# Substitutions in a minibinder against a molybdenum cofactor carrier

The target is the molybdenum cofactor carrier from a Marinilabiliales bacterium.

Target sequence: MISRLRRLSGEIVFDLHNIKIISGGQSGVDRAALDFAIKYKLDCGGFCPKGRLAEDGIISGIYPLIETNSSLYKERTRLNVEISDALLIIYENNIGSGTQLAIEVAKTLNKDYHVIQVPSDEIHIDRILKWLLFLKPANINIAGPRESNDKGIYLHTIEFLEQLYGKK

Starting binder: DDDSDLSAEERRAYSQEALRVLAEILRRARSGNSESEDVVYGALVALESGSNPRRVLRKVREYKDSQ

Predicted starting complex, target first:
């Protein structure tokens, strides 16, 4: 599958599936990334607010998230960008203020980031693949708007990730 | 991180140098190939996406030196 690098002369092979997925657990893009990781048995984690808060209620314990000392979404957003090697932003119609914060933190910290609009095509998906193959991050923060800010984004994020990882 | 304070001038300088090295990699690559074309493409995506151009330059130089 094009999501994997072949073995080259005994070198360690970079595999997209070994990248740890970091998310804050919010509805929408965050939840989709975690559900995707769990479905395909990929490593995942991240920080969530004190109280495991999200717009759709308490984040289920099945998600391997660590609570911060703050109930503010912005604090766990900042931490998730800080601990990640790279940031992938996914949106359809509206990025939202929380996702805009993630981008600003990434810029301030000179983190590698990429923004992609979904649904996407093979050309843009290949661009993301080549970006990840070049950077070879150990972990990636997958972020984007909550469902209420970008209705339908949860399912479109799942579909995008399945295309990116070659599960479709 | 000491490297988090790149000025706009520094970002442009690192990006320009990265582009120069990428052009050399592409010029040396045989046609219809390959790993070099993928590296150039991925680096260009990184520079366009707001990645740290100092980090991109370092990775591009490492690849060139491995050839």
């Amino acid at each position: 599958m094009i999501s994997r690098l072949r073995r080259l002369s005994g070198e360690i092979v970079f595999d997209l599936h070994n990248i740890k997925i970091i998310s804050g657990g919010q509805s929408g893009v965050d939840r989709a990334a975690l559900d995707f990781a769990i479905k395909y048995k990929l490593d995942c984690g991240g920080f969530c607010p004190k109280g495991r808060l999200a717009e759709d209620g308490i984040i289920s314990g099945i998600y391997p998230l660590i609570e911060t000392n703050s109930s503010l979404y912005k604090e766990r957003t900042r931490l998730n960008v800080e601990i990640s090697d790279a940031l992938l932003i996914i949106y359809e119609n509206n990025i939202g203020s929380g996702t805009q914060l993630a981008i600003e933190v990434a810029k301030t910290l000179n983190k590698d980031y990429h923004v992609i609009q979904v649904p996407s095509d093979e050309i843009h998906i290949d661009r993301i693949l080549k970006w990840l193959l070049f950077l070879k991050p150990a972990n990636i923060n997958i972020a984007g708007p909550r469902e209420s800010n970008d209705k339908g984004i949860y399912l479109h994020t799942i579909e995008f990730l399945e295309q990116l990882y070659g599960k479709k | 991180d000491d490297d988090s304070d790149l000025s706009a001038e520094e970002r442009r300088a690192y990006s320009q140098e990265a582009l120069r090295v990428l052009a050399e990699i592409l010029r040396r690559a045989r046609s219809g190939n390959s790993e070099s074309e993928d590296v150039v493409y991925g680096a260009l995506v990184a520079l366009e996406s707001g990645s740290n151009p100092r980090r991109v330059l370092r990775k591009v130089r490492e690849y060139k030196d491995s050839q």

Every structure and every effect on binding described here comes from computation, not from experimental measurement.

## 1. V39I+Y41E

What does V39I+Y41E, in the binder's second helix, do to the starting design? Predicted binding is much stronger, and this mutant becomes the template, the best design so far and the base for further substitutions.

V39 rested against the target's F134, and the longer I39 also reaches L133. Y41 lay against the target's R127 and K130, whereas E41 forms a salt bridge with K130, despite sitting near the like-charged D126. The binder's D38 also pairs with K130, and its backbone hydrogen bonding shifts, lost at N52 and gained at S49. Fuller hydrophobic contact and better charge pairing are both plausible causes, but this mutant cannot separate them.

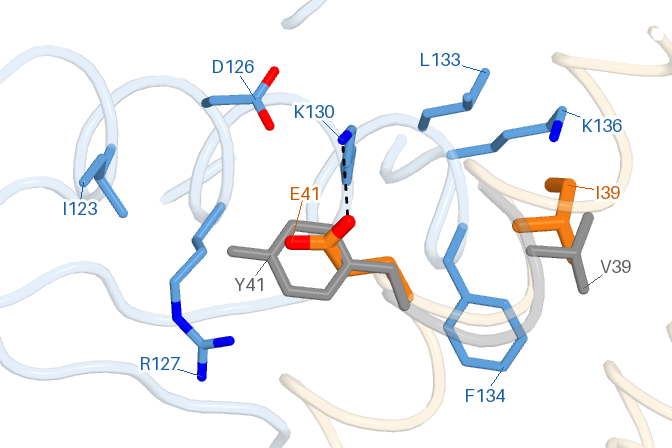
V39I+Y41E is shown near target residues D126, R127, K130, L133 and F134, with old side chains gray, new ones orange and the target's residues blue. Throughout, dashed lines are the polar contacts of just the one model drawn; some don't hold up in repeat predictions, and the text doesn't count them.

## 2. G42L+V56T

How does G42L+V56T compare with the template? It ranks far worse.

G42, in the binder's second helix, only grazes the target's K130, W131 and F134, while V56, in the third, leans on F134. The mutant yields no reliable bound structure. Leucine may not fit where glycine lets the helix approach closely, and threonine puts a hydroxyl beside an aromatic ring. Either could be responsible.

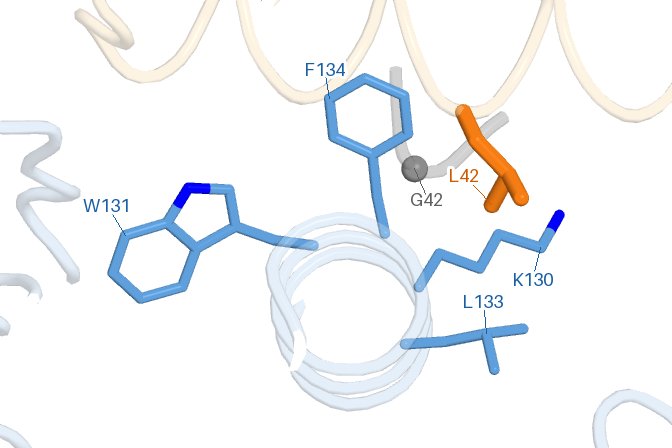
G42L is shown with the target's K130, W131, L133 and F134.

## 3. D3H+A46D

Is D3H+A46D expected to help or hurt? It is expected to hurt badly.

The binder's D3, in the N-terminal loop, just brushes the target's L109 and N110. A46, in the second helix, sits against the target's F134. After the substitutions, the binder cannot be placed with confidence. Burying a charge on a hydrophobic surface is the likelier problem, although A46D is not tested alone.

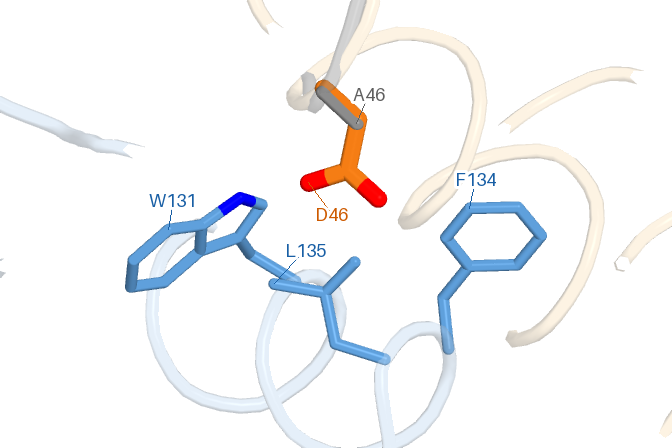
A46D, overlaid on the template's pose, is shown beside the target's W131, F134 and L135.

## 4. V45Y

What follows from V45Y, in the binder's second helix? Predicted affinity decreases sharply.

Like valine, the tyrosine lies against the target's R127 and W131. However, the binder's E48 loses its salt bridge to R127, and its S49 loses a hydrogen bond to the target's H114. The large ring probably disturbs the fit of the next helical turn.

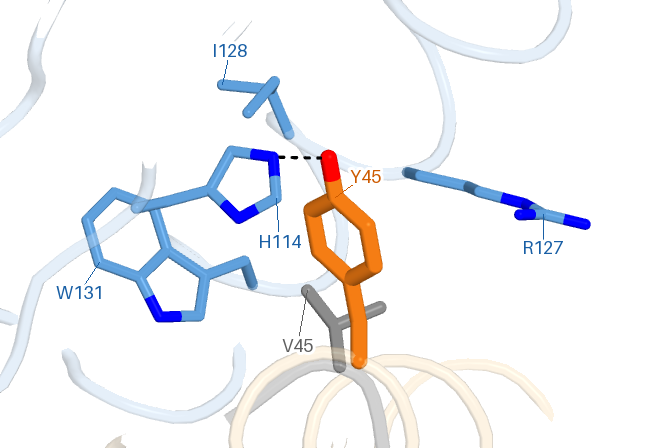
V45Y is shown among the target's H114, R127, I128 and W131.

## 5. I39V+V60F

Where does I39V+V60F rank? It ranks worse than the template.

The restored V39 still touches the target's L133 and F134, and F60, in the binder's third helix, meets F134 as valine did. Around the target's N110, hydrogen bonds from the binder's S4 and R11 disappear and one from R55 appears. The substituted positions keep their partners, so the contacts offer no clear explanation. A looser fit at 39 or crowding at 60 is possible.

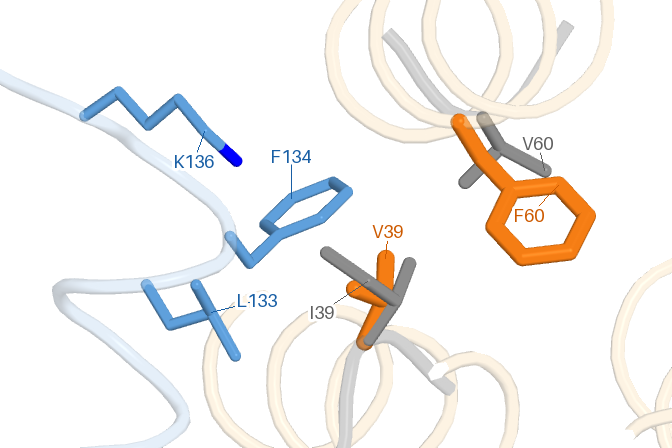
I39V+V60F is shown with the target's L133, F134 and K136.

## 6. E35L

What is the effect of E35L, near the start of the binder's second helix? Predicted affinity increases, and L35 is carried into the template.

Neither glutamate nor leucine holds a steady contact with the target here. Elsewhere, the binder's Y63 gains hydrogen bonds to the backbone of the target's L133 and F134. The binder's N52 trades packing against the target's N110 for a hydrogen bond, while S4 and R11 lose their bonds to that residue. The benefit seems indirect, perhaps from a small change in how the helices sit.

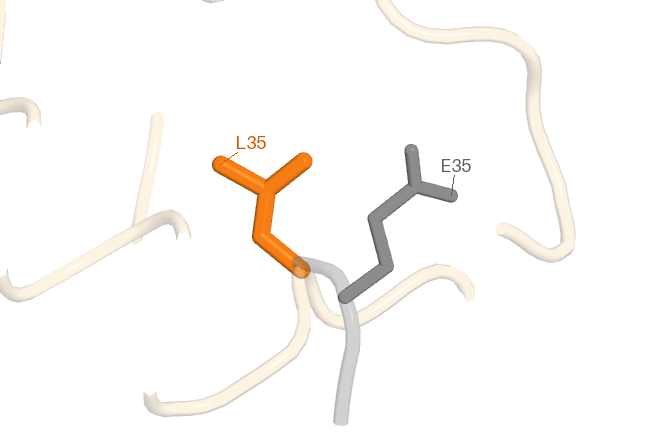
E35L is shown with the old binder overlaid on the new pose and no target residue near enough to draw.

## 7. S4A+V45I

How does S4A+V45I fare? Its predicted binding is weaker.

Binder position 4, in the N-terminal loop, has no lasting target contact before or after. I45 keeps valine's partners, the target's R127 and W131. The contacts do not account for the decline. Together with V45Y, it hints that position 45 has little spare room, but S4A may contribute.

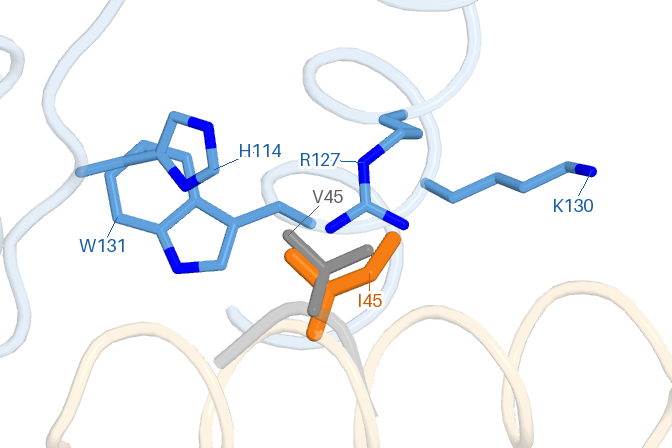
V45I is shown near the target's H114, R127, K130 and W131.

## 8. A46M

What happens with A46M alone? The mutant ranks far below the template.

The binder's A46 holds its methyl group against the target's F134, and with methionine no dependable complex is modelled. Since methionine is hydrophobic too, size is the likely obstacle. The space appears to suit only a very small side chain.

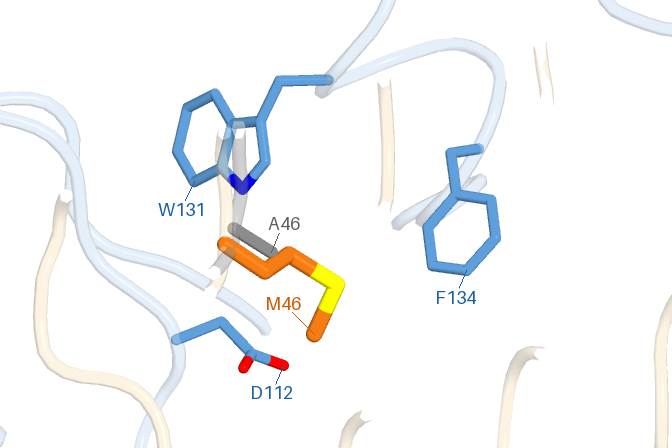
A46M is shown beside the target's D112, W131 and F134.

## 9. V45I+A46M

What does V45I+A46M do? Predicted affinity decreases greatly.

In the template, these neighboring binder residues cover the target's R127, W131 and F134. With both enlarged, the binder finds no convincing placement. A46M does the same by itself, so it is enough to explain the result, and I45 offers no rescue.

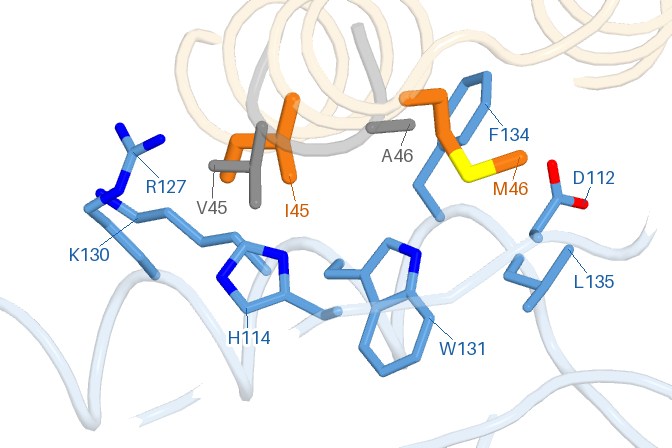
V45I+A46M is shown with target residues including H114, R127, W131 and F134.

## 10. A46T+G50Y

How does A46T+G50Y affect the design? It is expected to hurt a great deal.

The binder's A46 contacts the target's F134, and G50, in the loop after the second helix, lightly touches the target's Y113. The mutant's bound arrangement is uncertain. Branched threonine may already be too large for position 46, or the loop may need glycine's backbone freedom. The pair leaves this open.

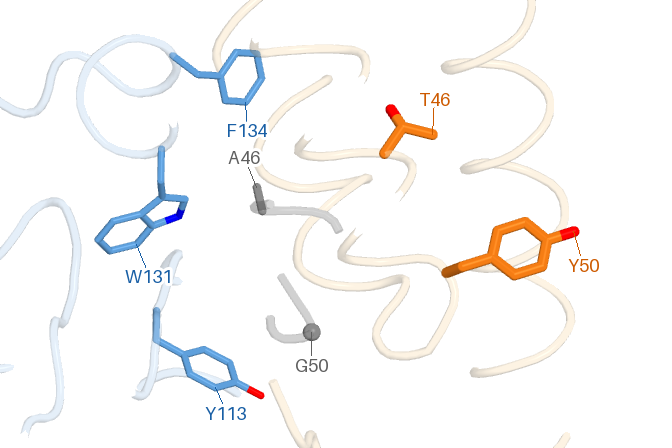
A46T+G50Y, overlaid on the template's pose, is shown with the target's Y113, W131 and F134.

## 11. D38Q+E41Y

Does D38Q+E41Y rank better or worse? It ranks much worse.

In the template, the binder's D38 and E41 each form a salt bridge with the target's K130. Q38 still touches K130 and adds L133, and Y41 returns to R127 and K130, but both are neutral and the charge pairing is gone. This suggests that packing is a poor replacement for acidic partners around this lysine. I39 is still present, which hints that E41 contributed to the first mutant's gain, though D38Q clouds the comparison.

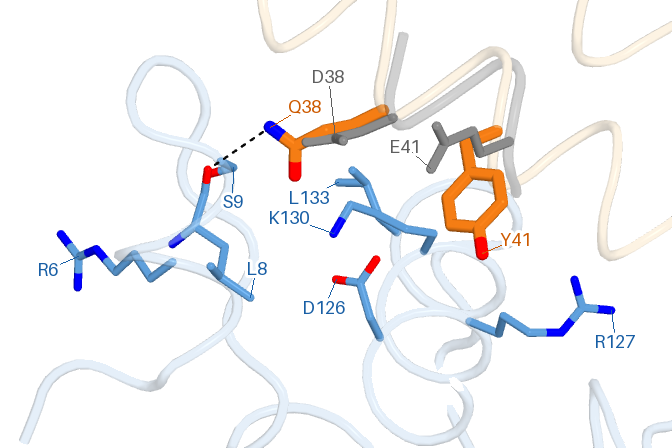
D38Q+E41Y is shown near the target's R6, D126, R127, K130 and L133.

## 12. D38Q+I39Y

What comes of D38Q+I39Y? Predicted binding is far weaker.

The binder's Q38 stays against the target's K130 without aspartate's salt bridge. Y39 keeps the target's F134 but gives up L133, and the binder's Y63 loses its hydrogen bonds to their backbone and its packing on F134. Lost charge and an ill-fitting ring could both matter. Both D38Q mutants rank far worse, but neither isolates that substitution.

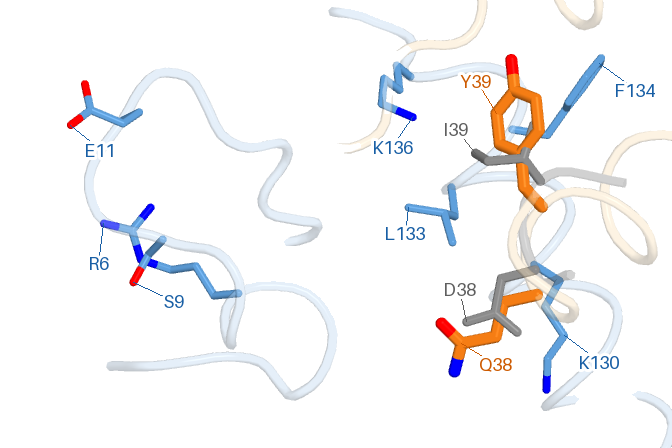
D38Q+I39Y is shown with target residues including R6, K130, L133 and F134.

## 13. E48A+V60L

How does E48A+V60L measure up? It ranks better, and both substitutions enter the template.

A48, in the binder's second helix, gives up glutamate's salt bridge to the target's R127 and makes no steady contact. L60 remains against the target's F134. The binder shifts, bringing its L35 onto the target's L133, while its N52 and Y63 lose the hydrogen bonds gained with E35L. Leucine may fit beside F134 better than short valine or rigid phenylalanine, though neither substitution can be credited alone. The R127 salt bridge appears dispensable here, so its loss may not be what hurt V45Y.

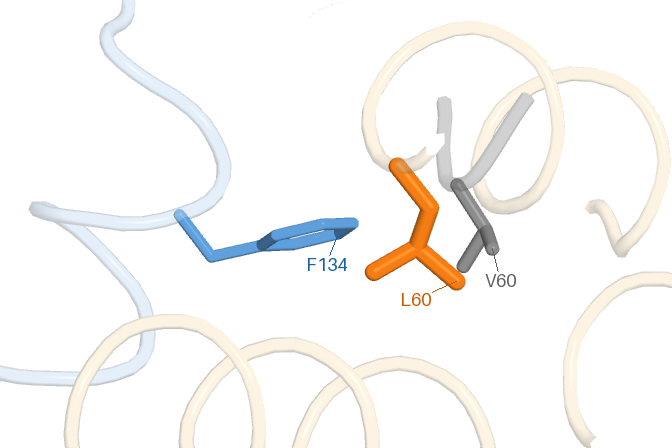
V60L is shown next to the target's F134.

## 14. A46M+S49N

What is the result of A46M+S49N on this template? Predicted affinity decreases steeply.

Before the change, the binder's A46 lies against the target's F134, and S49, at the end of the second helix, hydrogen-bonds to the target's H114. Afterward, no trustworthy bound model emerges. This matches the earlier A46M mutants and says little about N49 itself.

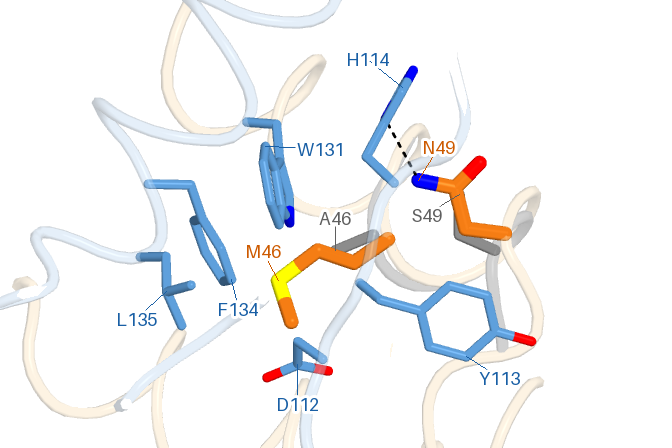
A46M+S49N is shown with target residues including Y113, H114, W131 and F134.

## 15. A46M+R61L

Where does A46M+R61L stand? It ranks far worse than the template.

R61, in the binder's third helix, has no stable contact with the target, whereas A46 meets the target's F134. The mutant again lacks a well-defined position on the target. Crowding by M46 is the simplest inference, and any effect of L61 is hidden.

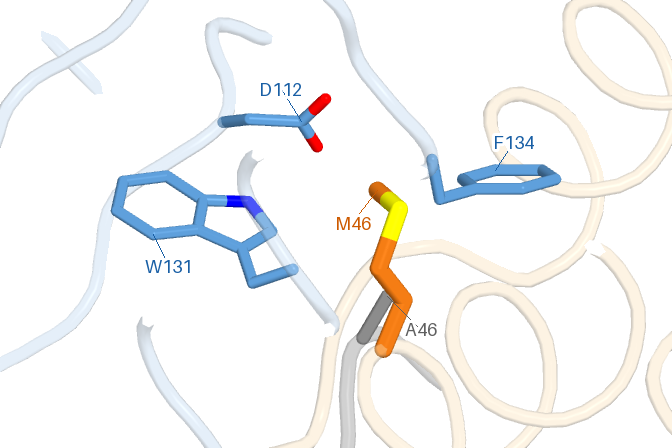
A46M is shown near the target's D112, W131 and F134.

## 16. S49N

What does S49N do by itself? It makes predicted binding much weaker.

The binder's N49 keeps serine's hydrogen bond to the target's H114, adds one to the backbone of Y113, and presses against both residues. The binder's Y63 regains its bonds to the target's L133 and F134, but its L35 leaves L133. The added contacts do not explain the drop. The larger amide may push the binder out of a better fit, a reminder that more contacts need not mean stronger predicted binding.

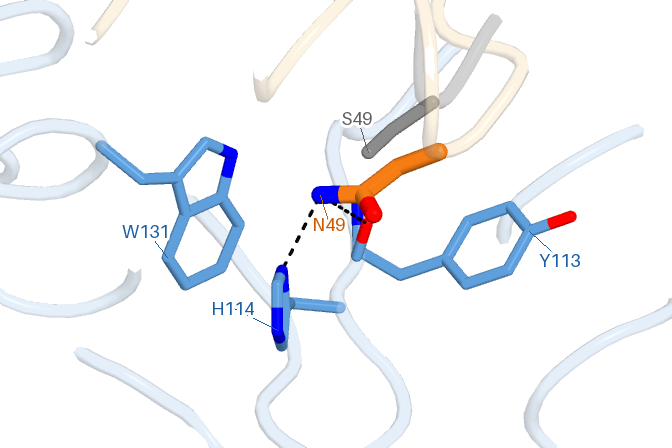
S49N is shown with the target's Y113, H114 and W131.

## What this target wants from a binder

The best design overall is mutant 13, which carries E35L+V39I+Y41E+E48A+V60L. It ranks far better than the start, and its interface is modelled with confidence.

Final binder: DDDSDLSAEERRAYSQEALRVLAEILRRARSGNSLSEDIVEGALVALASGSNPRRVLRKLREYKDSQ

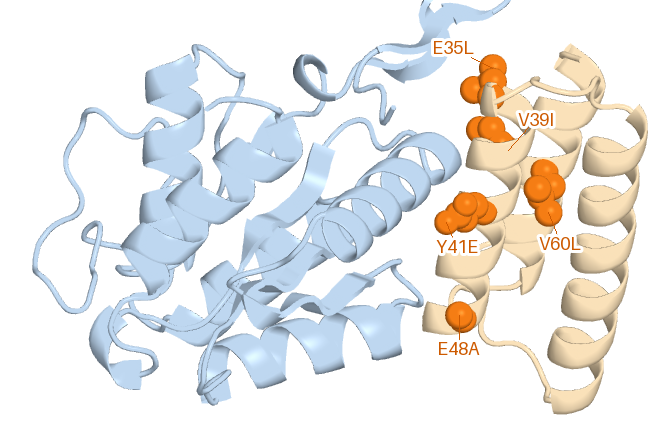
The whole final complex is shown with the target pale blue, the binder pale orange and side chains that differ from the start as orange spheres.

The predictions favor a close hydrophobic fit around the target's F134, supplied by the binder's I39, A43, A46, V56 and L60 and the aliphatic part of K59. In the final model, the binder's L35 extends this surface to the target's R6, L8 and L133, and its V45 covers R127 and W131.

Around that patch, they favor acidic residues at binder positions 38 and 41. Both pair with the target's K130, and D38 also reaches R6. A small serine at binder position 49 suits the target's H114, and the binder's S51 and R55, never varied, bond to the target's D112. Position 48 does not appear to need a charge.

The clearest things to avoid, each tested alone, are methionine at 46, tyrosine at 45 and asparagine at 49. Paired substitutions also caution against other replacements of A46, replacing G42 or G50, a polar residue at 56, aromatic rings at 39 or 60, and removing the acids beside the target's K130. Overall, the predictions favor small side chains where the second helix lies closest to the target, with medium aliphatic ones and matching charges around them.